User: Which part of the target does this minibinder cover, and what holds it there? The target is a transcriptional regulator of the GntR family, possibly only one domain of it. These are the starting sequences.
Target: MHIQLDPRSNTPIWEQIVQNIKELVLKNMLAPSDKLPSVRELASLLVINPNTVSKAYQELERQGIIETLRGKGTFVSQSITPTLDERKIAMVEKQFHQLLLEASYLGVTRDKIHDWIDSYYKEIGGNADAESDKLEEND
Binder: SPSRGERERQKRAIIERLAPILKVLKARLARLEAEAAAAGAGPDSPEGQAIDALMNAVDRARVLHPRPDPEALPHVLELVRRHGGPEAVALLQ

Backbone model:
Amino acid sequence: MHIQLDPRSNTPIWEQIVQNIKELVLKNMLAPSDKLPSVRELASLLVINPNTVSKAYQELERQGIIETLRGKGTFVSQSITPTLDERKIAMVEKQFHQLLLEASYLGVTRDKIHDWIDSYYKEIGGNADAESDKLEEND
Amino acid sequence: SPSRGERERQKRAIIERLAPILKVLKARLARLEAEAAAAGAGPDSPEGQAIDALMNAVDRARVLHPRPDPEALPHVLELVRRHGGPEAVALLQ
Repeated sequence: MHIQLDPRSNTPIWEQIVQNIKELVLKNMLAPSDKLPSVRELASLLVINPNTVSKAYQELERQGIIETLRGKGTFVSQSITPTLDERKIAMVEKQFHQLLLEASYLGVTRDKIHDWIDSYYKEIGGNADAESDKLEEND
Repeated sequence: SPSRGERERQKRAIIERLAPILKVLKARLARLEAEAAAAGAGPDSPEGQAIDALMNAVDRARVLHPRPDPEALPHVLELVRRHGGPEAVALLQ
């Protein structure tokens, strides 16, 4: 598992771990039922306090991204079903609108925004081989 | 832009500066954790929040120490100033 912490970010380290693991899952670099390192193992790898990792794992568990199986360890949830929370979705949309507003003041065009979106989804889908015939044939 | 030798000198200076700060921060973190445990203070308490902020400062300094990044250093020093306590702040001078 490859987690990169950004020392220049204002985001707390535990929150960076949460975001990194969620992104690895979205990119299929961590698949459902994949085993994560233990809290102690990941803390050793990142050279951080185990309690920081524990906090990150608790939040990932609360979000349904990972689950802990007694005596077996911690795993990517076998069924990662996003909780359809209309309030959280609306909050994400509002935040996105604020980013679009700031981008507009920086002169970022609509076409550039679309390029950013396409590039990100290509990055997420590239590891899953989204161009595989099984995905295209189902359409 | 800095020469290769100058960049190497900057990295060594960061490492040397962070080492004593890390020692003080880790000691303070251990003390705050012990005090919170003795008081039965939970993670959402003011004590728990102070521990979280200091833990973040310790973690960032630990990550930065073996791989110095001059652009990340000001943020780490600001966290030390805010959360590191008087001993750590004294080392920032």

Model: It covers a surface built from two stretches of the target. One is the loop L5 to P12 running into a helix with I13 and Q16; the other runs from L46 through the loop V47 to N49 to a helix with N51, T52 and K55. The surface mixes greasy patches (P7, P12, I13, V47, I48) with polar groups, exposed backbone and two positive charges, R8 and K55.

Most of the binder's contacts come from its helix 2. There D52 forms a salt bridge with target K55, and M55 packs against N49, N51 and T52. N56 packs on P12 and hydrogen-bonds to the backbone of I13. D59 packs on I48 and hydrogen-bonds to T52 and to the backbone of N49. R60 packs on I13 and hydrogen-bonds to the backbone of P7, S9 and T11, while R62 lies against V47. Further on, binder D69 and E71 both pair with target R8, A72 sits against P7 and R8, and H75 contacts N10.

All of this, including every effect on binding discussed below, is computed from predicted structures; none of it has been measured.

User: Start with helix 2. What does D to A at position 52 do?

Model: This mutant is predicted to bind worse, so the parent sequence stays as it is. D52 pairs with target K55, and alanine has no charge to offer that lysine. The new interface is not predicted with confidence, so the likeliest reading is simply that the lost salt bridge matters.

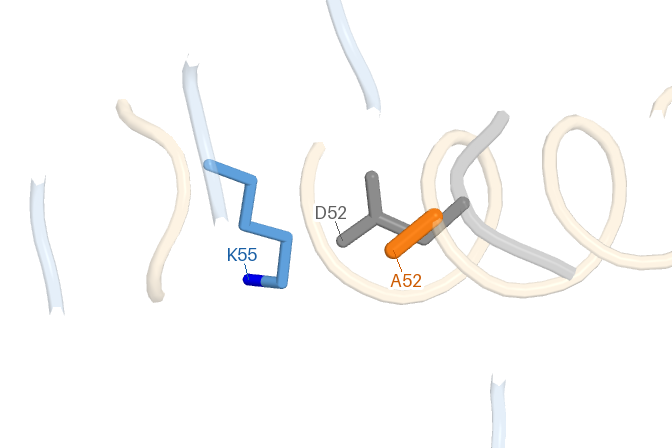
D to A at position 52, near target K55, with the old side chain in gray, the new one in orange and the target's residues in blue. Here and below, any dashes link polar atoms that lie close in one sampled model; a bond that most other predictions lack is treated as absent in the text.

User: Now three replacements together on the same parent sequence: M to H at position 55, R to L at position 60 and D to Y at position 69.

Model: Predicted affinity is much lower, and none of the three is kept. The parent's M55 packs on N49, N51 and T52, R60 hydrogen-bonds to the target's loop backbone, and D69 pairs with R8. No reliable arrangement emerges for the mutant. Leucine cannot hydrogen-bond through its side chain and tyrosine carries no negative charge for R8, which may contribute, but the three effects cannot be separated.

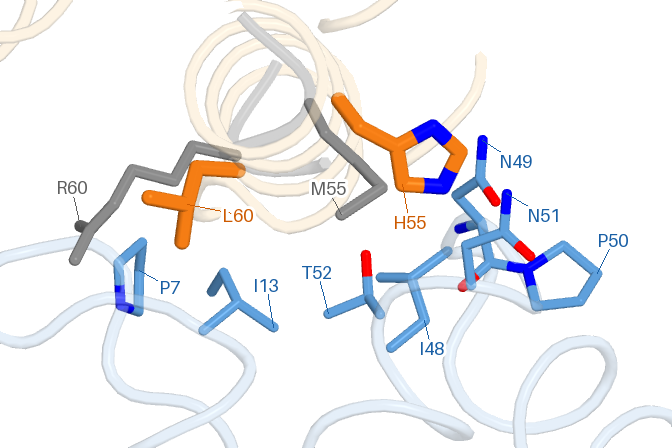
M to H at position 55 and R to L at position 60, modelled onto the earlier pose beside target residues including P7, I13, N49, N51 and T52.

User: What about N to Y at position 56, D to F at position 59 and D to Y at position 69, again made together?

Model: The mutant is far inferior by the score, and the parent sequence is unchanged. N56 and D59 each combine packing with hydrogen bonds, N56 at P12 and I13, D59 at I48, N49 and T52. D69 supplies charge to R8. Two bulky aromatics in place of compact polar side chains may be hard to fit here, though the prediction gives no dependable pose and does not say which replacement does the damage.

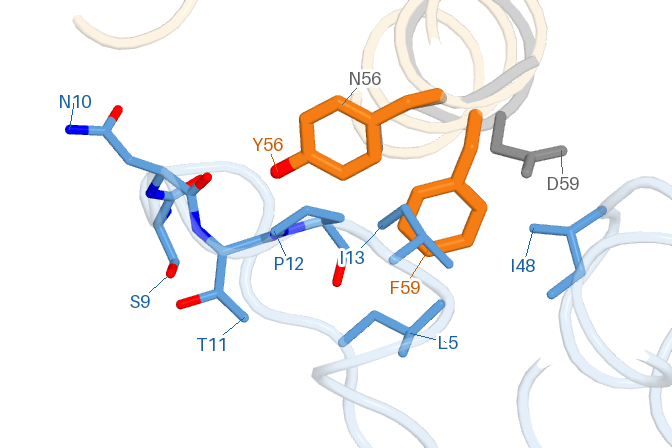
N to Y at position 56 and D to F at position 59, modelled onto the earlier pose beside target residues including P12, I13 and I48.

User: Move to helix 3. What happens with A to Q at position 72 alone?

Model: It is predicted to diminish binding strongly, so alanine stays. A72 is a small side chain resting on target P7 and R8. Glutamine is longer and polar, and probably suits the space beside the proline poorly. Its own contacts cannot be read, because the mutant's interface is uncertain.

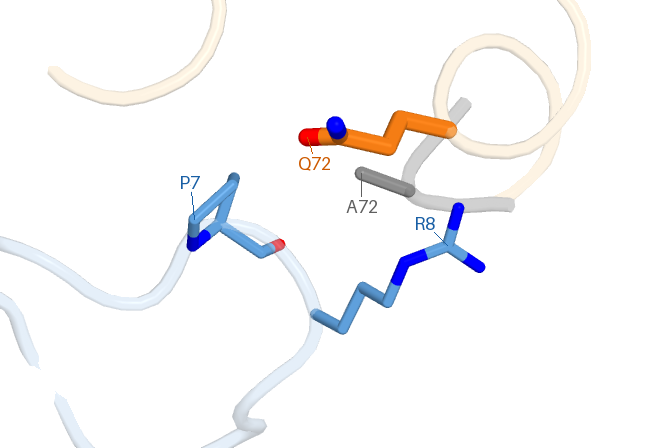
A to Q at position 72, beside target P7 and R8.

User: Next, E to Q at position 33 on helix 1, with N to A at position 56 and R to L at position 60 on helix 2.

Model: This mutant is predicted to bind much worse, and the parent sequence carries on without it. E33 only grazes N49 and N51. N56 and R60 do more, both hydrogen-bonding to the target's backbone, and neither alanine nor leucine has a side chain able to do that. That loss is a plausible cause, but the result belongs to the trio, and the predicted interface is too unsure to show more.

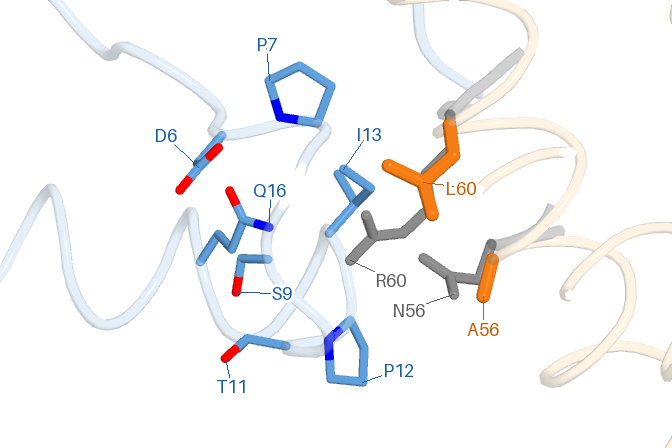
N to A at position 56 and R to L at position 60, modelled onto the earlier pose beside target residues including P7, S9, T11, P12 and I13.

User: And helix 1 by itself: L to N at position 29 with E to N at position 33?

Model: By the score it is inferior by a wide margin, and both original residues remain. That is hard to explain from the contacts, since L29 has only a light touch on N49, and E33 on N49 and N51. The mutant's pose is not trustworthy either, so the cause stays open.

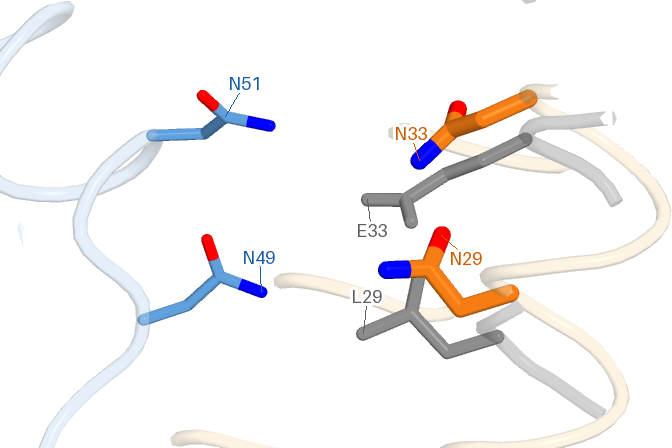
L to N at position 29 and E to N at position 33, modelled onto the earlier pose beside target N49 and N51.

User: Back on helix 2, what does R to Q at position 62 do?

Model: It is predicted to boost binding, and Q62 becomes part of the parent sequence. R62 packs on V47; Q62 makes a looser contact with V47 and I48. Meanwhile binder E33 gains a hydrogen bond to target N51. An uncharged side chain may simply sit more easily beside greasy V47 than arginine does.

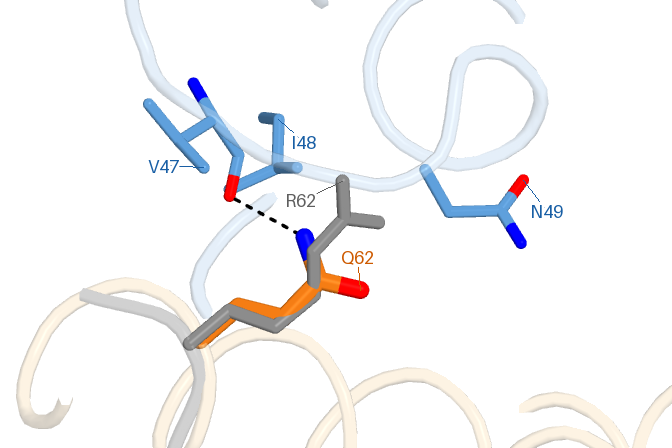
R to Q at position 62, near target V47, I48 and N49.

User: With Q62 in place, how about M to F at position 55?

Model: Predicted affinity is far lower, so methionine is retained. M55 packs on N49, N51 and T52, a mostly polar group. Phenylalanine is bulkier and more rigid, and may not fit among them; the model finds no convincing interface for it.

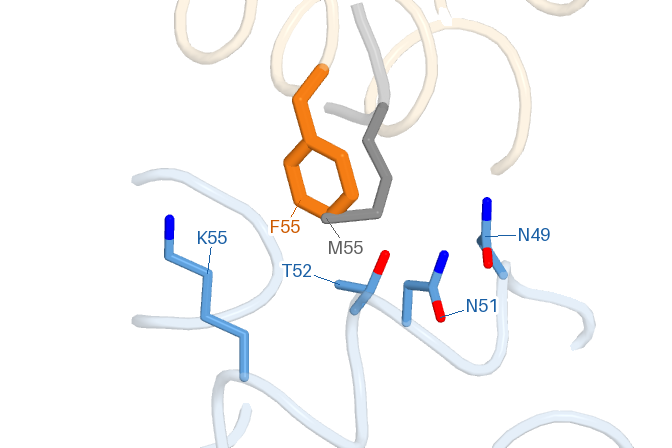
M to F at position 55, beside target N49, N51, T52 and K55.

User: Position 72 again, this time A to D?

Model: The mutant is predicted to bind worse, and A72 stays. D72 does keep its packing on P7 and adds a salt bridge with target R8. However, binder D59 no longer packs on I13. R8 already has D69 and E71 as partners, so another negative charge may add little.

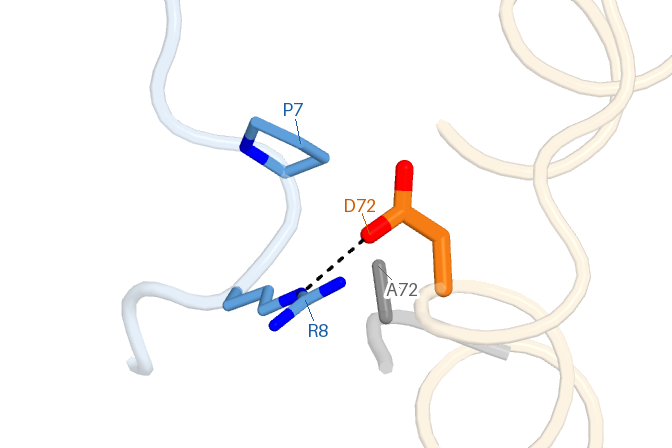
A to D at position 72, beside target P7 and R8.

User: Now a pair: R to Y at position 60 and P to A at position 66, near the end of helix 2.

Model: This mutant is superior by the score, and both replacements join the parent sequence. R60 packs on I13 and hydrogen-bonds to the backbone of P7, S9 and T11. Y60 packs on both P7 and I13, keeps the hydrogen bonds to the backbone of S9 and T11, and adds one to Q16. P66 has no steady contact, while A66 lightly touches V47. Binder H75 also begins to pack on R8 and S9. Tyrosine's aromatic ring and hydroxyl suit a site that is both greasy and polar, although the gain belongs to the pair.

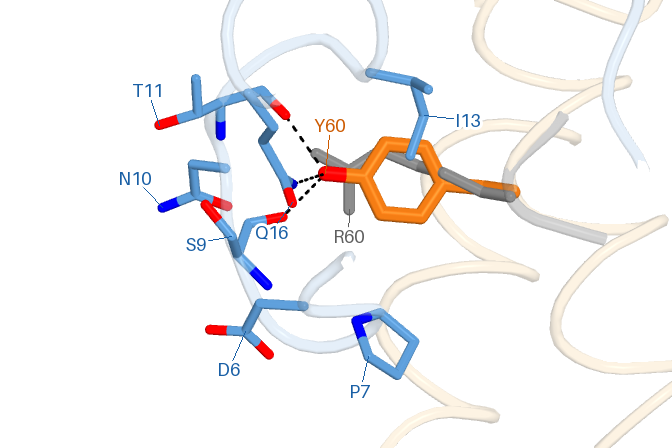
R to Y at position 60, among target residues including P7, S9, T11, I13 and Q16.

User: On that new parent sequence, what about A to G at position 72?

Model: It is predicted to diminish binding, so alanine holds its place. A72 packs on P7, whereas G72 only brushes R8, and H75 loses its packing on S9. Glycine has no side chain to cover the proline, which probably explains part of the loss.

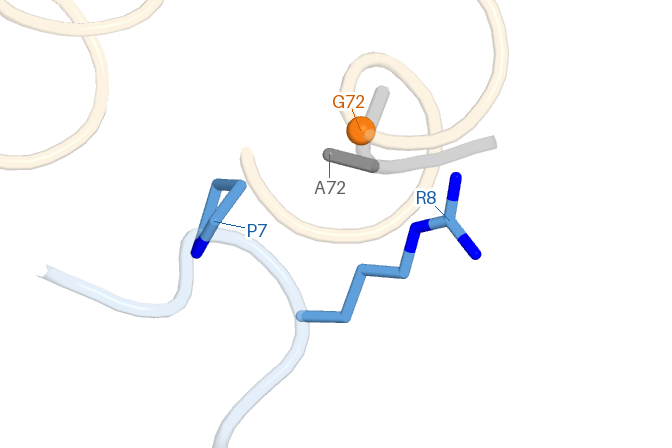
A to G at position 72, beside target P7 and R8.

User: Three at once: D to S at position 59, E to L at position 71 and A to N at position 72?

Model: Predicted affinity drops sharply, and none of them is carried forward. In the parent, D59 packs on I13, I48 and T52 and hydrogen-bonds to T52 and the backbone of N49. E71 pairs with R8, and A72 covers P7. Leucine cannot replace the negative charge facing R8, a likely part of the problem, but the set cannot be untangled and its interface is poorly defined.

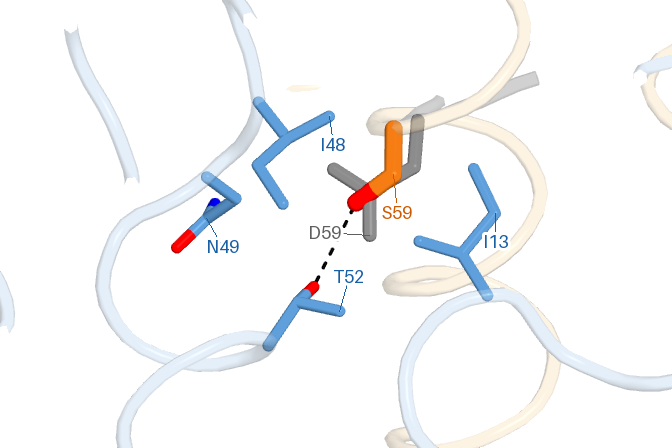
D to S at position 59, near target I13, I48, N49 and T52.

User: Try L to I at position 22, V to T at position 58 and L to S at position 64, none of which has a steady contact with the target.

Model: Together they are predicted to bind better, and all three enter the parent sequence. The contacts hardly account for it: I22 and T58 still have no steady contact, and S64 merely grazes P7. The benefit may arise within the binder itself, but nothing here shows how.

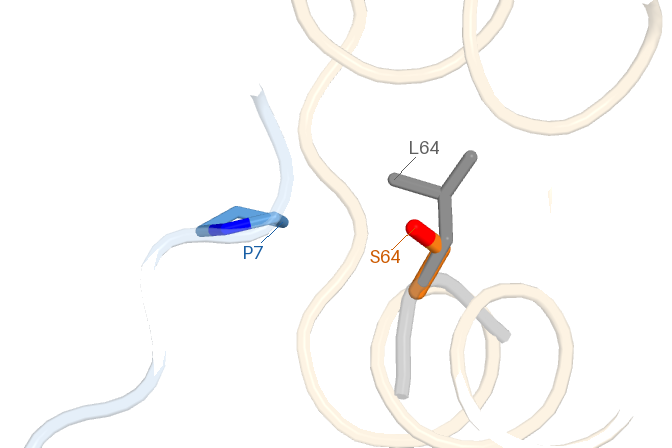
L to S at position 64, near target P7.

User: Does M to T at position 55 together with D to N at position 69 change anything?

Model: Predicted binding is about the same, so the parent sequence is kept. T55 still packs on N49 but gives up N51 and T52. N69 loses the salt bridge with R8 and lightly touches P7 instead. E71 also pairs with R8 in the parent, which may cushion the loss of one charge.

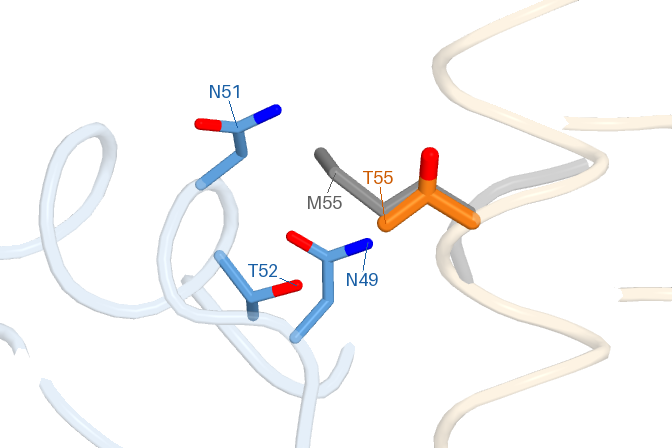
M to T at position 55, beside target N49, N51 and T52.

User: And E to D at position 47, at the helix 2 end away from the loop?

Model: The score barely distinguishes this mutant from the parent sequence, which stands. Neither E47 nor D47 has a steady contact with the target, and the replacement keeps the negative charge, so a neutral result is unsurprising.

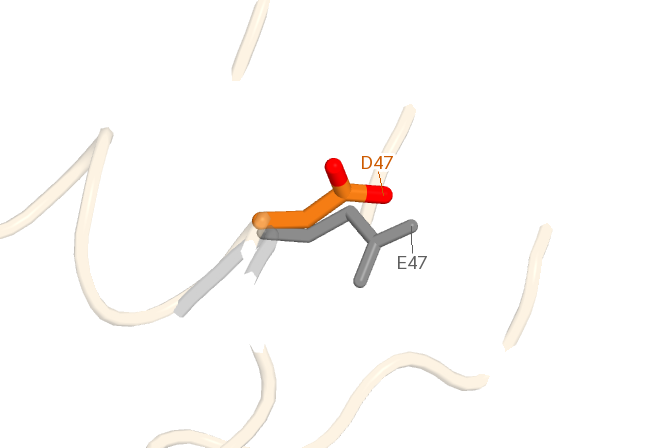
E to D at position 47, with no target residue close enough to be drawn.

User: What if M to T at position 55 is paired with V to I at position 63?

Model: Predicted affinity is essentially unchanged, and neither replacement is adopted. T55 again keeps only N49. V63 lightly touches L5, L46, V47 and I48, while the larger I63 packs on L5, I13 and I48. That extra greasy contact may offset what T55 gives up, but the two are not tested apart.

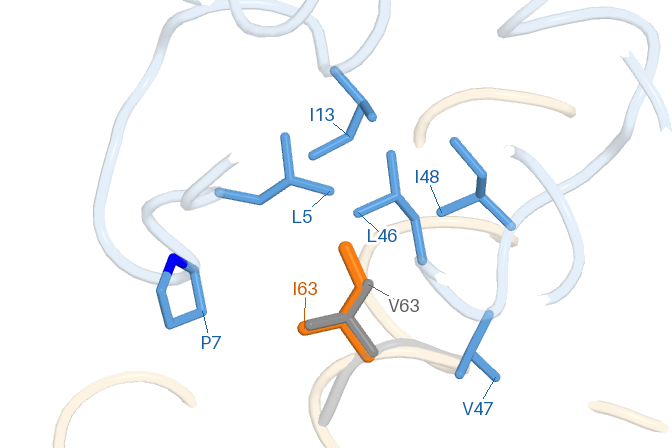
V to I at position 63, beside target residues including L5, I13, V47 and I48.

User: Last, Y to Q at position 60, Q to D at position 62 and R to Q at position 67.

Model: The mutant is predicted to bind far worse, so the parent sequence survives intact. Y60 packs on P7 and I13 and hydrogen-bonds to Q16 and the backbone of S9 and T11; Q62 packs on V47; R67 has no steady contact. Glutamine lacks the aromatic ring that covers P7 and I13, which may matter most, but the three come together and their pose is unclear.

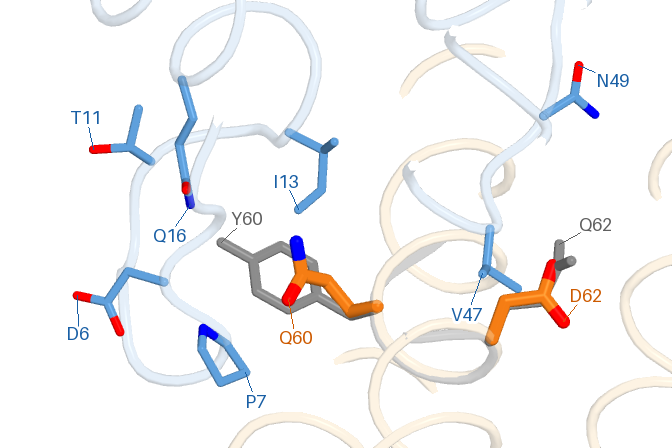
Y to Q at position 60 and Q to D at position 62, modelled onto the earlier pose beside target residues including P7, I13, Q16 and V47.

User: So which design ends up best?

Model: It is the parent sequence carrying L22I, V58T, R60Y, R62Q, L64S and P66A, predicted to bind far better than the starting design, with a confidently predicted interface.
Final binder: SPSRGERERQKRAIIERLAPIIKVLKARLARLEAEAAAAGAGPDSPEGQAIDALMNATDYAQVSHARPDPEALPHVLELVRRHGGPEAVALLQ

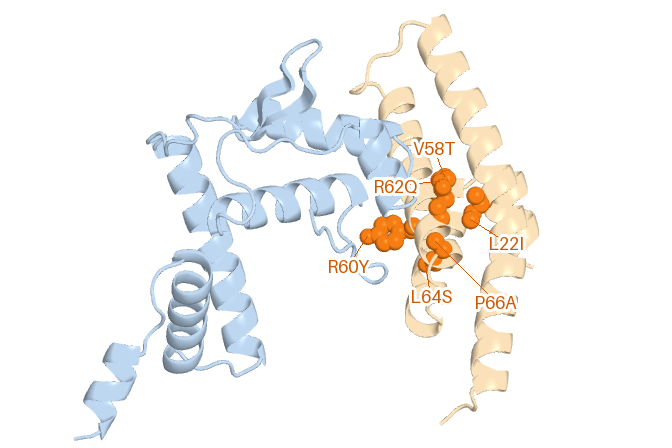
The whole final complex, with the target in pale blue, the binder in pale orange and the side chains that differ from the start as orange spheres.

User: What does this target want from a binder, then?

Model: The predictions favor a helix that mixes polar and greasy contacts, with negative charge placed at the target's two basic residues. Position 52 needs an acid for K55, as its replacement alone shows. E71 and D69 both serve R8. Asparagine at 69 is tolerated alongside T55, so that charge looks less critical, while the evidence on E71 comes only from a group of replacements.

Position 60 favors tyrosine, which covers P7 and I13 while hydrogen-bonding around them; leucine and glutamine appear there only in failing combinations. N56 and D59 look worth keeping as compact side chains that hydrogen-bond, though neither is tested alone. Position 62 prefers neutral glutamine to arginine beside V47.

Position 55 suits flexible methionine. Threonine seems tolerable in pairs, but phenylalanine should be avoided. Position 72 is the strictest: it wants alanine against P7, since glycine, aspartate and glutamine are each predicted to be worse alone. On helix 1, E33 can reach N51, and changing it together with its neighbors looks risky.

Above all, a new contact is no guarantee: D72 gains a salt bridge and still loses out, while replacements with almost no contact at positions 22, 58 and 64 together help.